Side-chain requirements of a minibinder for a Streptomyces RapZ C-terminal domain

The site on this target, a RapZ C-terminal domain-containing protein from Streptomyces, posed a mixed chemical problem. A strand edge offered backbone hydrogen bonds between nonpolar side chains, while the neighboring helix presented both charged and nonpolar groups. A 77-residue minibinder had to accommodate both surfaces. All structures and outcomes described here were computed, and experiments might show different effects on binding.

Target sequence: MGFPDSVSPFPRVRVESFSLTREIPESGTGCLLLDLRETGLFDSDARDDLRGRNGKDTEVFQYVLSSPTAYAVLERTCDQVQPLITCNTRWQLPVRILIGDERGRTRSVVIADMLTDILNARGITAECLHHHLGASS

Starting binder sequence: MFRVRVGDPEDELKIGFYFTGETLEEVFESIDENLEAIREYKRKYPDLGKLIITITDADAEDFEIVYEVDDEGYRRR

Co-folded model of the target and the binder:
């Protein structure tokens, strides 16, 4: 949407998945960066029956979230974003959470979607953007 | 473009604050605006080591400035 039609409230948080093999998205101020490659999250591309499927697939989603570290990643991120929301002096711009894995199609997508759901369930308006999901690159 | 990362280098979860800016003035303004959030996070997770601010330049391979977050703000290392 363009600038002239900003009649809806902006989200307080924007959660963005991306590929760490590409340039990290520019952030400005009020941002978190998560590098999921070394966090112990299960990699669905390493499992034959899930290879090639992306983080929108229910089985991939469930597999990644079953990782022992998934809850810690989600909880720590929520705790870290809360003070950014409180201290943000640029109230017209959302706090951004940039979530990367190698290809930006699986673990980062799953974590970004789940984090967005958690934030909204806690009353923090959040939207999600997947930079490198599927054919949209 | 300048990139800033703030976090504990020993943190296994690789979660950190991240800012960008076209100038160092913009970068320091961003750090100052978010310093309270950085300190509040450290207080919530006291088991984290010292939080380190690392400033790099995407266009200059050898550019690096490092600060340590402390109780009064941050100081050069």
């Amino acid at each position: 949407m363009g600038f002239p039609d900003s009649v809806s409230p902006f989200p307080r948080v924007r959660v963005e998945s991306f590929s760490l093999t590409r340039e990290i998205p520019e952030s400005g101020t009020g941002c978190l960066l998560l590098d999921l490659r070394e966090t112990g999250l299960f990699d669905s591309d390493a499992r034959d029956d899930l290879r090639g499927r992306n983080g929108k697939d229910t089985e991939v989603f469930q597999y990644v979230l079953s990782s022992p570290t998934a809850y810690a990643v989600l909880e720590r991120t929520c705790d870290q974003v809360q003070p950014l929301i409180t201290c943000n002096t640029r109230w017209q711009l959302p706090v951004r959470i940039l979530i990367g894995d190698e290809r930006g199609r699986t673990r980062s997508v799953v974590i970004a979607d789940m984090l967005t759901d958690i934030l909204n369930a806690r009353g923090i308006t959040a939207e999600c953007l997947h930079h490198h999901l599927g054919a949209s690159s | 473009m300048f990139r800033v990362r703030v976090g504990d280098p020993e943190d296994e979860l690789k979660i950190g604050f991240y800012f960008t800016g076209e100038t160092l003035e913009e970068v320091f303004e961003s750090i100052d605006e978010n310093l309270e959030a950085i300190r509040e996070y450290k207080r919530k997770y006291p088991d984290l080591g010292k939080l380190i601010i690392t400033i790099t330049d995407a266009d200059a391979e050898d550019f690096e400035i490092v600060y340590e977050v402390d109780d009064e703000g941050y100081r050069r290392r």

In the starting model, the binder's second strand paired with the target's strand, and its first helix lay against the target's helix. Each candidate was built from and compared with the baseline, the best design up to that point. Residues below are the binder's unless assigned to the target.

Candidate 1 carried histidine in place of Gly16, whose backbone paired with target Leu33, and proline in place of Glu61, a loop residue outside the interface. Predicted affinity rose, and both mutations entered the baseline. His16 kept the backbone bond, Ile15 gained packing against target Arg76 and Gln80, and Asn34 lost its packing on target Leu84. The strand may have seated better, but neither mutation could be credited alone.

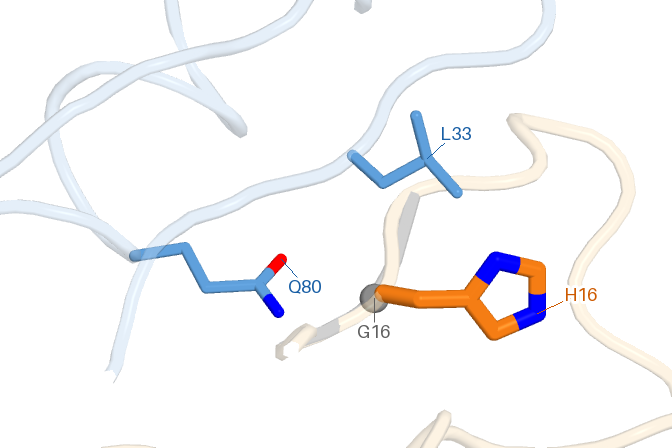
Histidine in place of Gly16 near target Leu33 and Gln80, with the old residue in gray, the new in orange and target residues in blue. Dashes in these pictures mark polar contacts in a single prediction; only those that persist from model to model count as bonds in the text.

Candidate 2 had asparagine in place of Lys14, a loop residue backbone-bonded to target Asp35, and glutamate in place of Lys44, which formed a salt bridge from the helix to target Asp79. Predicted affinity was essentially unchanged, and the baseline stood. Asn14 kept the backbone bond, Glu44 only grazed Asp79, and a salt bridge from Glu33 to target Arg90 disappeared. Both bridges therefore appeared dispensable.

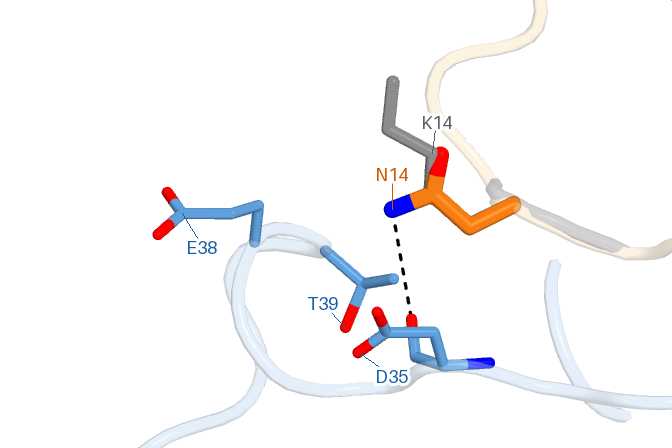
Asparagine in place of Lys14, with target Asp35, Glu38 and Thr39.

Candidate 3 put aspartate in place of Tyr18 and leucine in place of Phe19 on the second strand. Tyr18 had paired with target Cys31 and nestled among target Ile24, Ser27, Leu33 and Leu98, while Phe19 lay against target Thr29 and Gly30. The calculation strongly disfavored the pair. No reliable binding arrangement emerged, plausibly because a short, charged side chain suited the largely nonpolar pocket poorly.

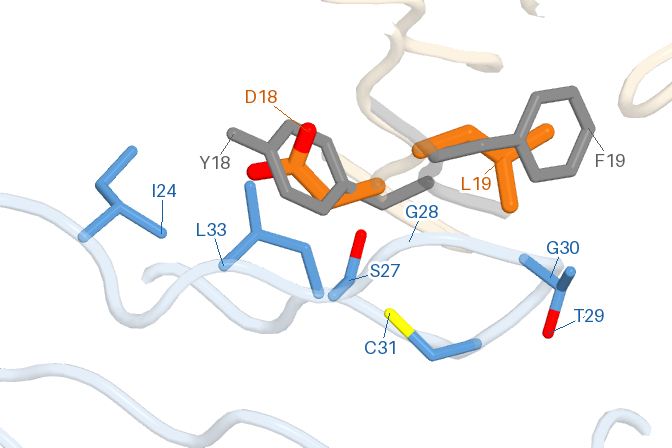
Asp18 and Leu19 overlaid on the baseline pose, near target Ile24, Thr29, Cys31 and Leu33.

Candidate 4 placed threonine in place of Val6 and leucine in place of Ile52, on the first and third strands, where neither original residue had steady target contact. It was favored by the calculation and became the baseline. The new residues also stayed off the target. Thr20 gained a backbone pairing with target Ser27 and lost a bond to target Gly28, and Tyr45 lost its packing on target Arg76. An adjustment within the fold was possible, but the contacts did not clearly explain the gain.

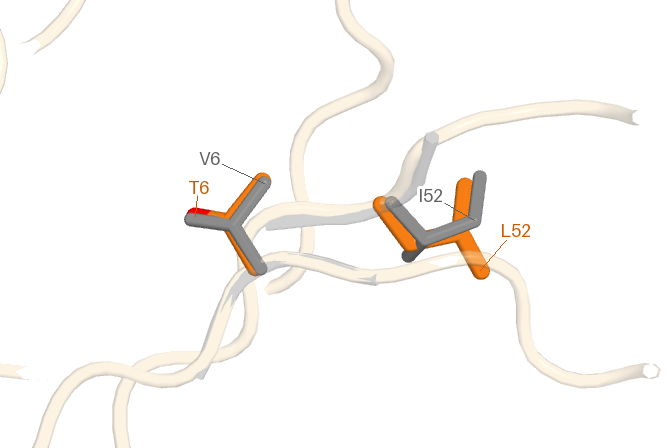
Threonine in place of Val6 and leucine in place of Ile52, with no target residue near enough to draw.

Candidate 5 combined isoleucine in place of the pocket residue Tyr18 with lysine in place of Tyr41, a helix residue that hydrogen-bonded to target Arg76 and rested on target Gln80. Predicted affinity fell sharply, and the binder could not be placed with confidence. Isoleucine may have fitted the pocket poorly, and lysine may have been repelled by Arg76.

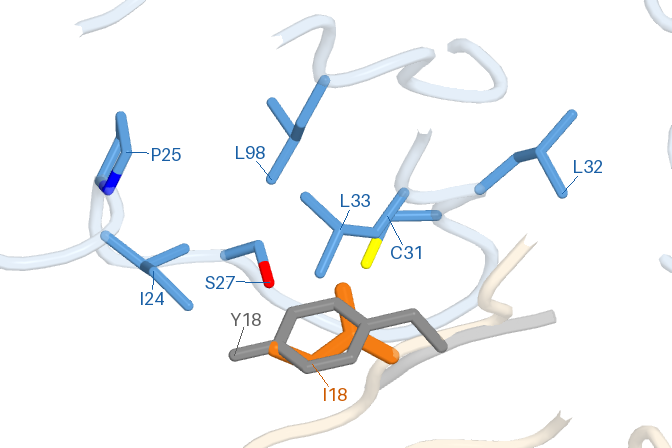
Isoleucine in place of Tyr18, among target Ile24, Cys31, Leu33 and Leu98.

Candidate 6 had phenylalanine in place of both Arg3, which brushed target Ile24 from the first strand, and Tyr18 in the pocket. It was expected to be a much weaker binder. Phe18 nevertheless preserved the pocket contacts, Phe3 made no lasting contact, and Thr20 lost its pairing with target Ser27. The tyrosine hydroxyl may have mattered, but the contacts showed no role for it, and the mutation at position 3 could also have been responsible.

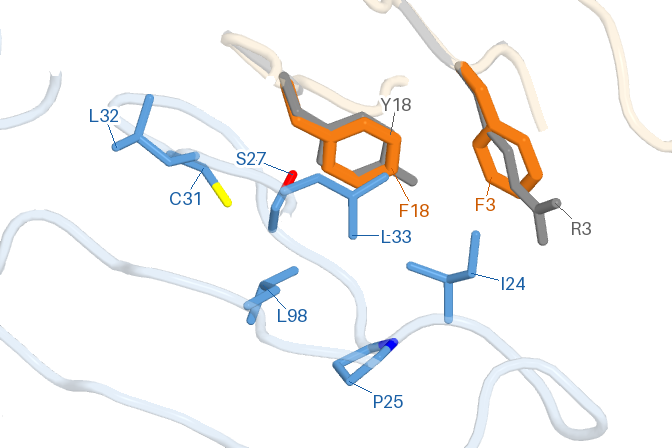
Phenylalanine in place of Tyr18 and Arg3, with target Ile24, Ser27, Cys31, Leu33 and Leu98.

Candidate 7 introduced lysine in place of Leu13, a loop residue lying against target Ala72 and Arg76, and glutamine in place of Glu33, the helix partner of target Arg90. Predicted affinity was far lower. Lys13 left its patch and only skimmed target Asp35, while Gln33 hydrogen-bonded to target Asn88. Because candidate 2 had tolerated losing the Arg90 bridge, the lost leucine packing seemed the likelier cause.

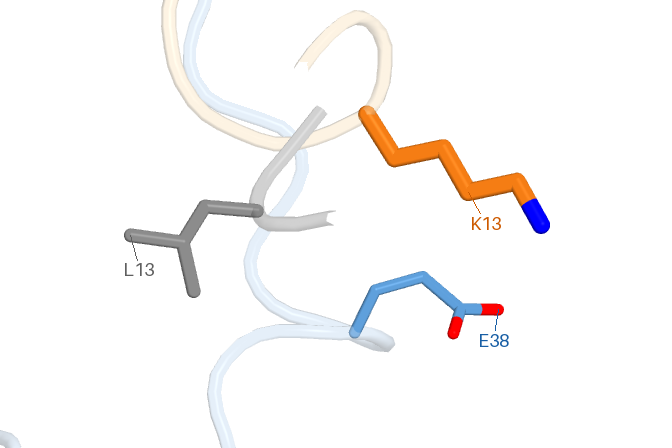
Lysine in place of Leu13 near target Glu38, with the earlier binder overlaid on the new pose.

Candidate 8 carried isoleucine in place of His16, backbone-paired with target Leu33, and leucine in place of Phe19, by then only lightly touching target Ser27, Thr29 and Gly30. The result was computed to be about neutral, and neither mutation was kept. Ile16 retained the pairing and added packing on Leu33, and Leu19 rested on Thr29. This tolerance pointed to Asp18 as the main liability in candidate 3.

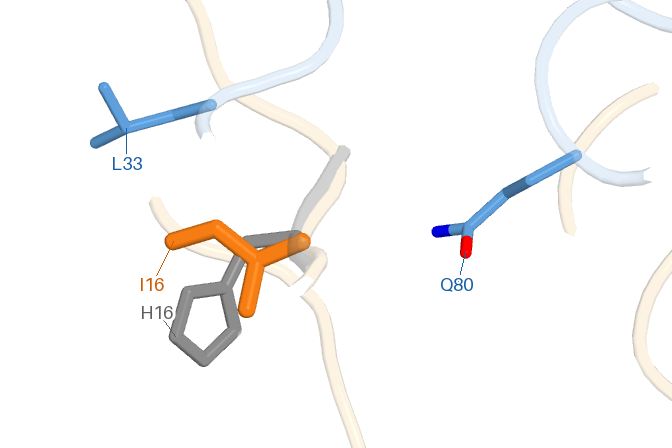
Isoleucine in place of His16, beside target Leu33 and Gln80.

In candidate 9, arginine stood in place of Lys14, backbone-bonded to target Asp35, and glutamate in place of Tyr18 in the pocket. The combination was computed to be highly unfavorable and gave no dependable model of the complex. Since arginine conserved the charge at a position that had accepted asparagine, a carboxylate in nonpolar surroundings was the more probable cause.

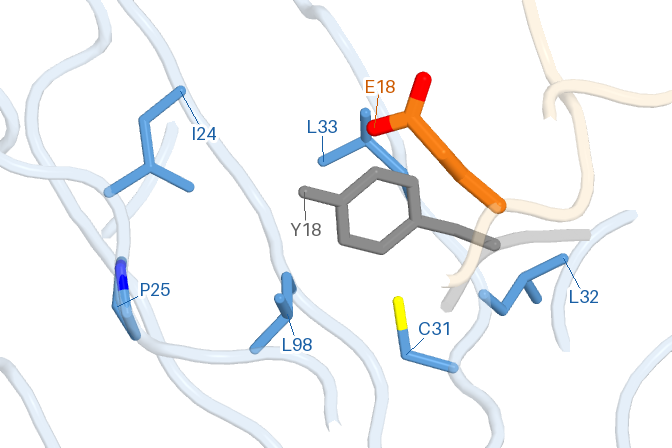
Glutamate in place of Tyr18, facing target Ile24, Cys31, Leu33 and Leu98.

Candidate 10 had isoleucine in place of Leu13, which contacted target Ala72 and Arg76, and arginine in place of Phe17, which reached from the strand to target Leu32, Gln80 and Leu84. Predicted affinity fell steeply. Ile13 kept its partners and added target Val73, whereas Arg17 retained only Leu84. Exchanging an aromatic ring for a charge between the target's strand and helix probably accounted for much of the loss.

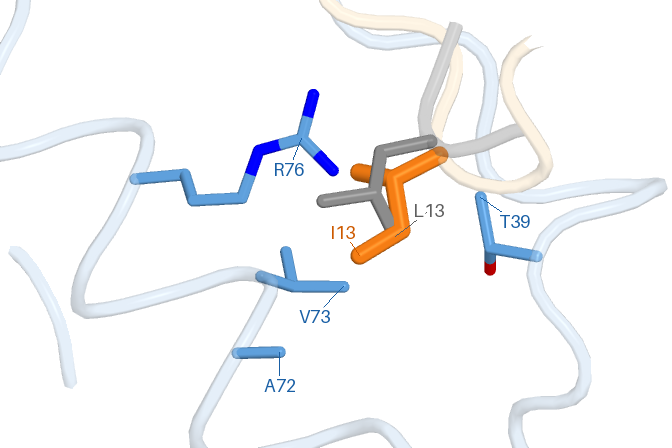
Isoleucine in place of Leu13, with target Ala72, Val73 and Arg76.

Candidate 11 put lysine in place of Thr20, hydrogen-bonded to the backbone of target Ser27, and methionine in place of Glu36, a helix residue touching target Cys87. It was heavily disfavored by the calculation. Met36 kept that contact, but Lys20 switched to the backbone of target Ile24 and a salt bridge with target Glu26. These links apparently could not replace threonine's short-range hold on the target loop.

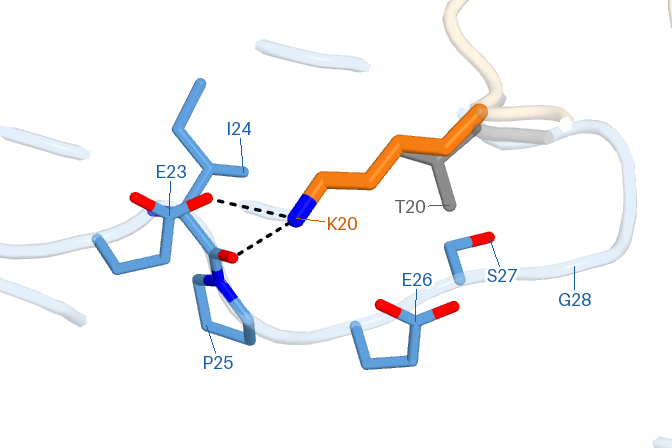
Lysine in place of Thr20, alongside target Ile24, Glu26, Ser27 and Gly28.

Candidate 12 combined leucine in place of Arg5, a first-strand residue grazing target Ile24 and Leu33, with glutamine in place of Tyr41, which engaged target Arg76 and Gln80. Predicted affinity was lower. Leu5 remained marginal, and Gln41 packed against and hydrogen-bonded to Gln80 but made no bond to Arg76. Tyrosine's reach and ring may have served better, although the mutations were not separated.

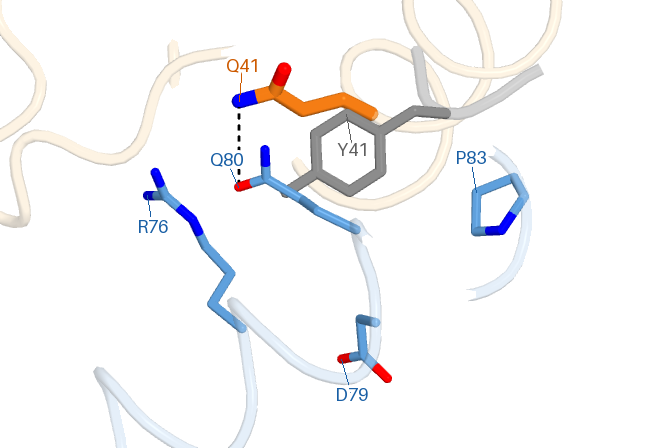
Glutamine in place of Tyr41, with target Arg76, Asp79, Gln80 and Pro83.

Candidate 13 had glutamine in place of both Ala37 and Glu40 on the helix. Ala37 had fitted against target Pro83, Leu84 and Cys87, and Glu40 against Pro83. The candidate was expected to be a weaker binder. Gln37 lost the Leu84 contact, Gln40 scarcely reached Pro83, and Glu36 came away from Cys87, suggesting that extra bulk at position 37 had eased the helices apart.

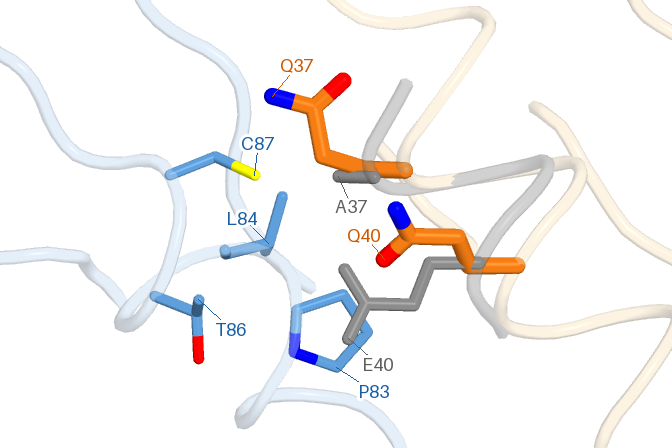
Glutamine in place of Ala37 and Glu40, opposite target Pro83, Leu84, Thr86 and Cys87.

Candidate 14 carried valine in place of the pocket-filling Tyr18 and leucine in place of Glu36, which lay on target Cys87. Predicted affinity was much lower. Val18 kept the backbone pairing with target Cys31 but packed only against target Leu33, and Leu36 hardly met Cys87. Valine was probably too small to span the pocket.

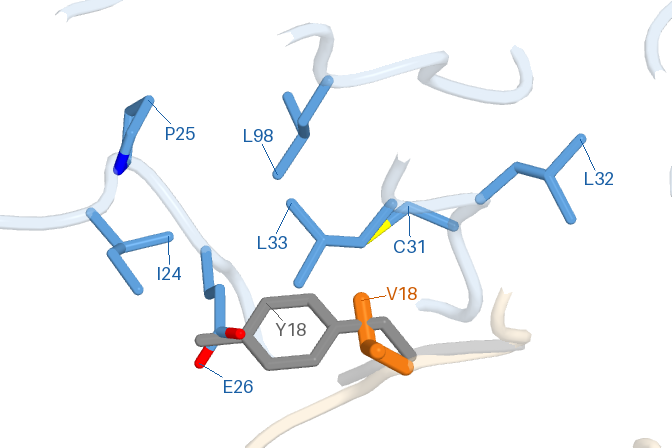
Valine in place of Tyr18, with target Ile24, Cys31, Leu33 and Leu98.

Candidate 15 paired aspartate in place of Tyr18, in the pocket, with histidine in place of Tyr45, a loop residue hydrogen-bonded to target Asp79. The calculation strongly disfavored it and left the bound position uncertain. The resemblance to candidates 3 and 9 implicated the acidic residue at position 18, so little could be inferred about His45.

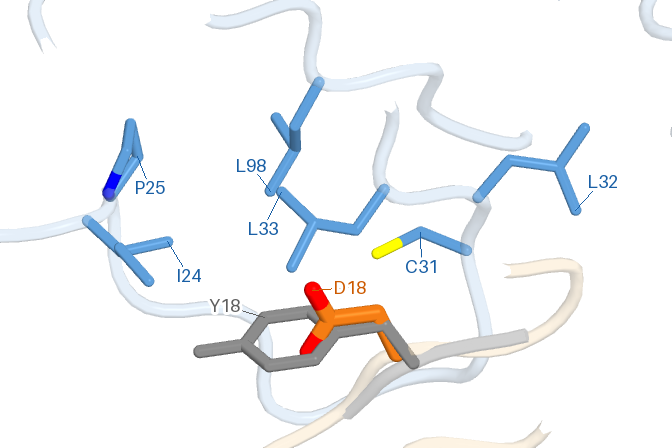
Aspartate in place of Tyr18, overlaid on the baseline pose near target Ile24, Cys31, Leu33 and Leu98.

Candidate 16 introduced tyrosine in place of Ile15, a strand residue set against target Leu34, Arg76 and Gln80, and phenylalanine in place of Asn34, a helix residue that brushed target Gly30 and Leu84. It was computed to be very unfavorable. Tyr15 traded Gln80 for target Leu32, and Phe34 reached target Trp91, but Leu13 lost target Ala72 and Tyr18 lost target Leu98. The larger rings seemed to gain contacts by disturbing the existing fit.

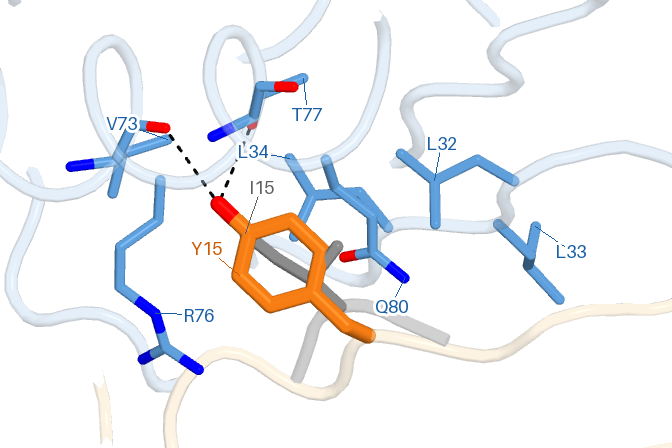
Tyrosine in place of Ile15, among target Leu32, Leu34, Arg76 and Gln80.

Candidate 17 had threonine in place of Asp11, a loop residue salt-bridged to target Arg76, and aspartate in place of Glu40, which touched target Pro83. Predicted affinity fell by a wide margin. Thr11 made only glancing contact with Arg76, and although Asp40 still met Pro83, Glu36 and Ala37 both lost target Cys87. The missing salt bridge, a shifted helix or both could have been responsible.

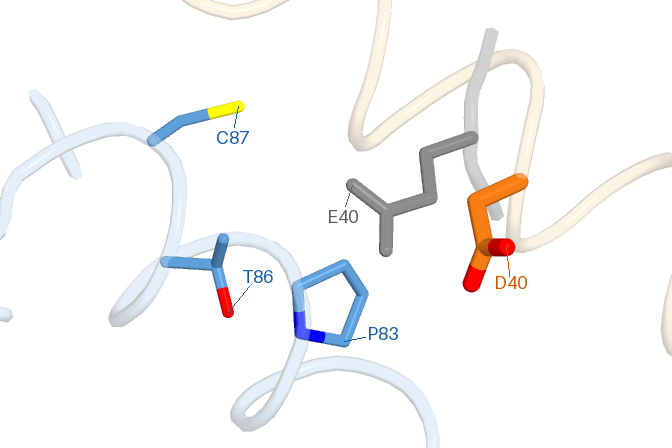
Aspartate in place of Glu40, near target Pro83, Thr86 and Cys87.

The best design overall was candidate 4, with threonine in place of Val6, histidine in place of Gly16, leucine in place of Ile52 and proline in place of Glu61. Its predicted affinity was far higher than that of the starting binder, and its interface was modelled with confidence. Of the mutated residues only His16 steadily contacted the target, so the gains may have been largely indirect.

Final binder sequence: MFRVRTGDPEDELKIHFYFTGETLEEVFESIDENLEAIREYKRKYPDLGKLLITITDADAPDFEIVYEVDDEGYRRR

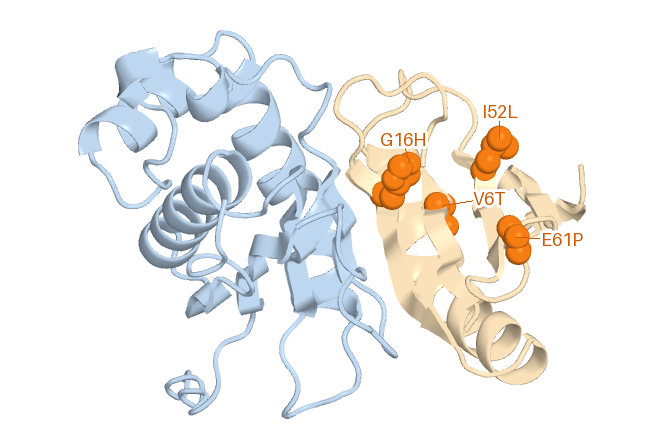
The final complex, with the target in pale blue, the binder in pale orange and side chains that differ from the start as orange spheres.

The predictions favored a binder whose backbone paired with target Asp35, Leu33, Cys31 and Ser27 through positions 14, 16, 18 and 20. Because mutations came in pairs, the side-chain preferences remained inferences. The best supported was tyrosine at position 18, against target Ile24, Cys31, Leu33 and Leu98, since every candidate replacing it was strongly disfavored, even with phenylalanine. The calculation also favored aliphatic residues at 13 and 15, phenylalanine at 17 and a small hydrogen-bonding threonine at 20. Along the target helix, it preferred a compact alanine at 37, glutamate at 40, and Asp11 and Tyr41 as partners for target Arg76.

Positions 14, 16, 19 and 44 accepted substitutions with little predicted effect. The changes to avoid, by these predictions, were charges at the nonpolar positions 13, 17 and 18, a smaller side chain at 18, added bulk at 15, 20 or 37, and removal of the polar contacts with target Arg76.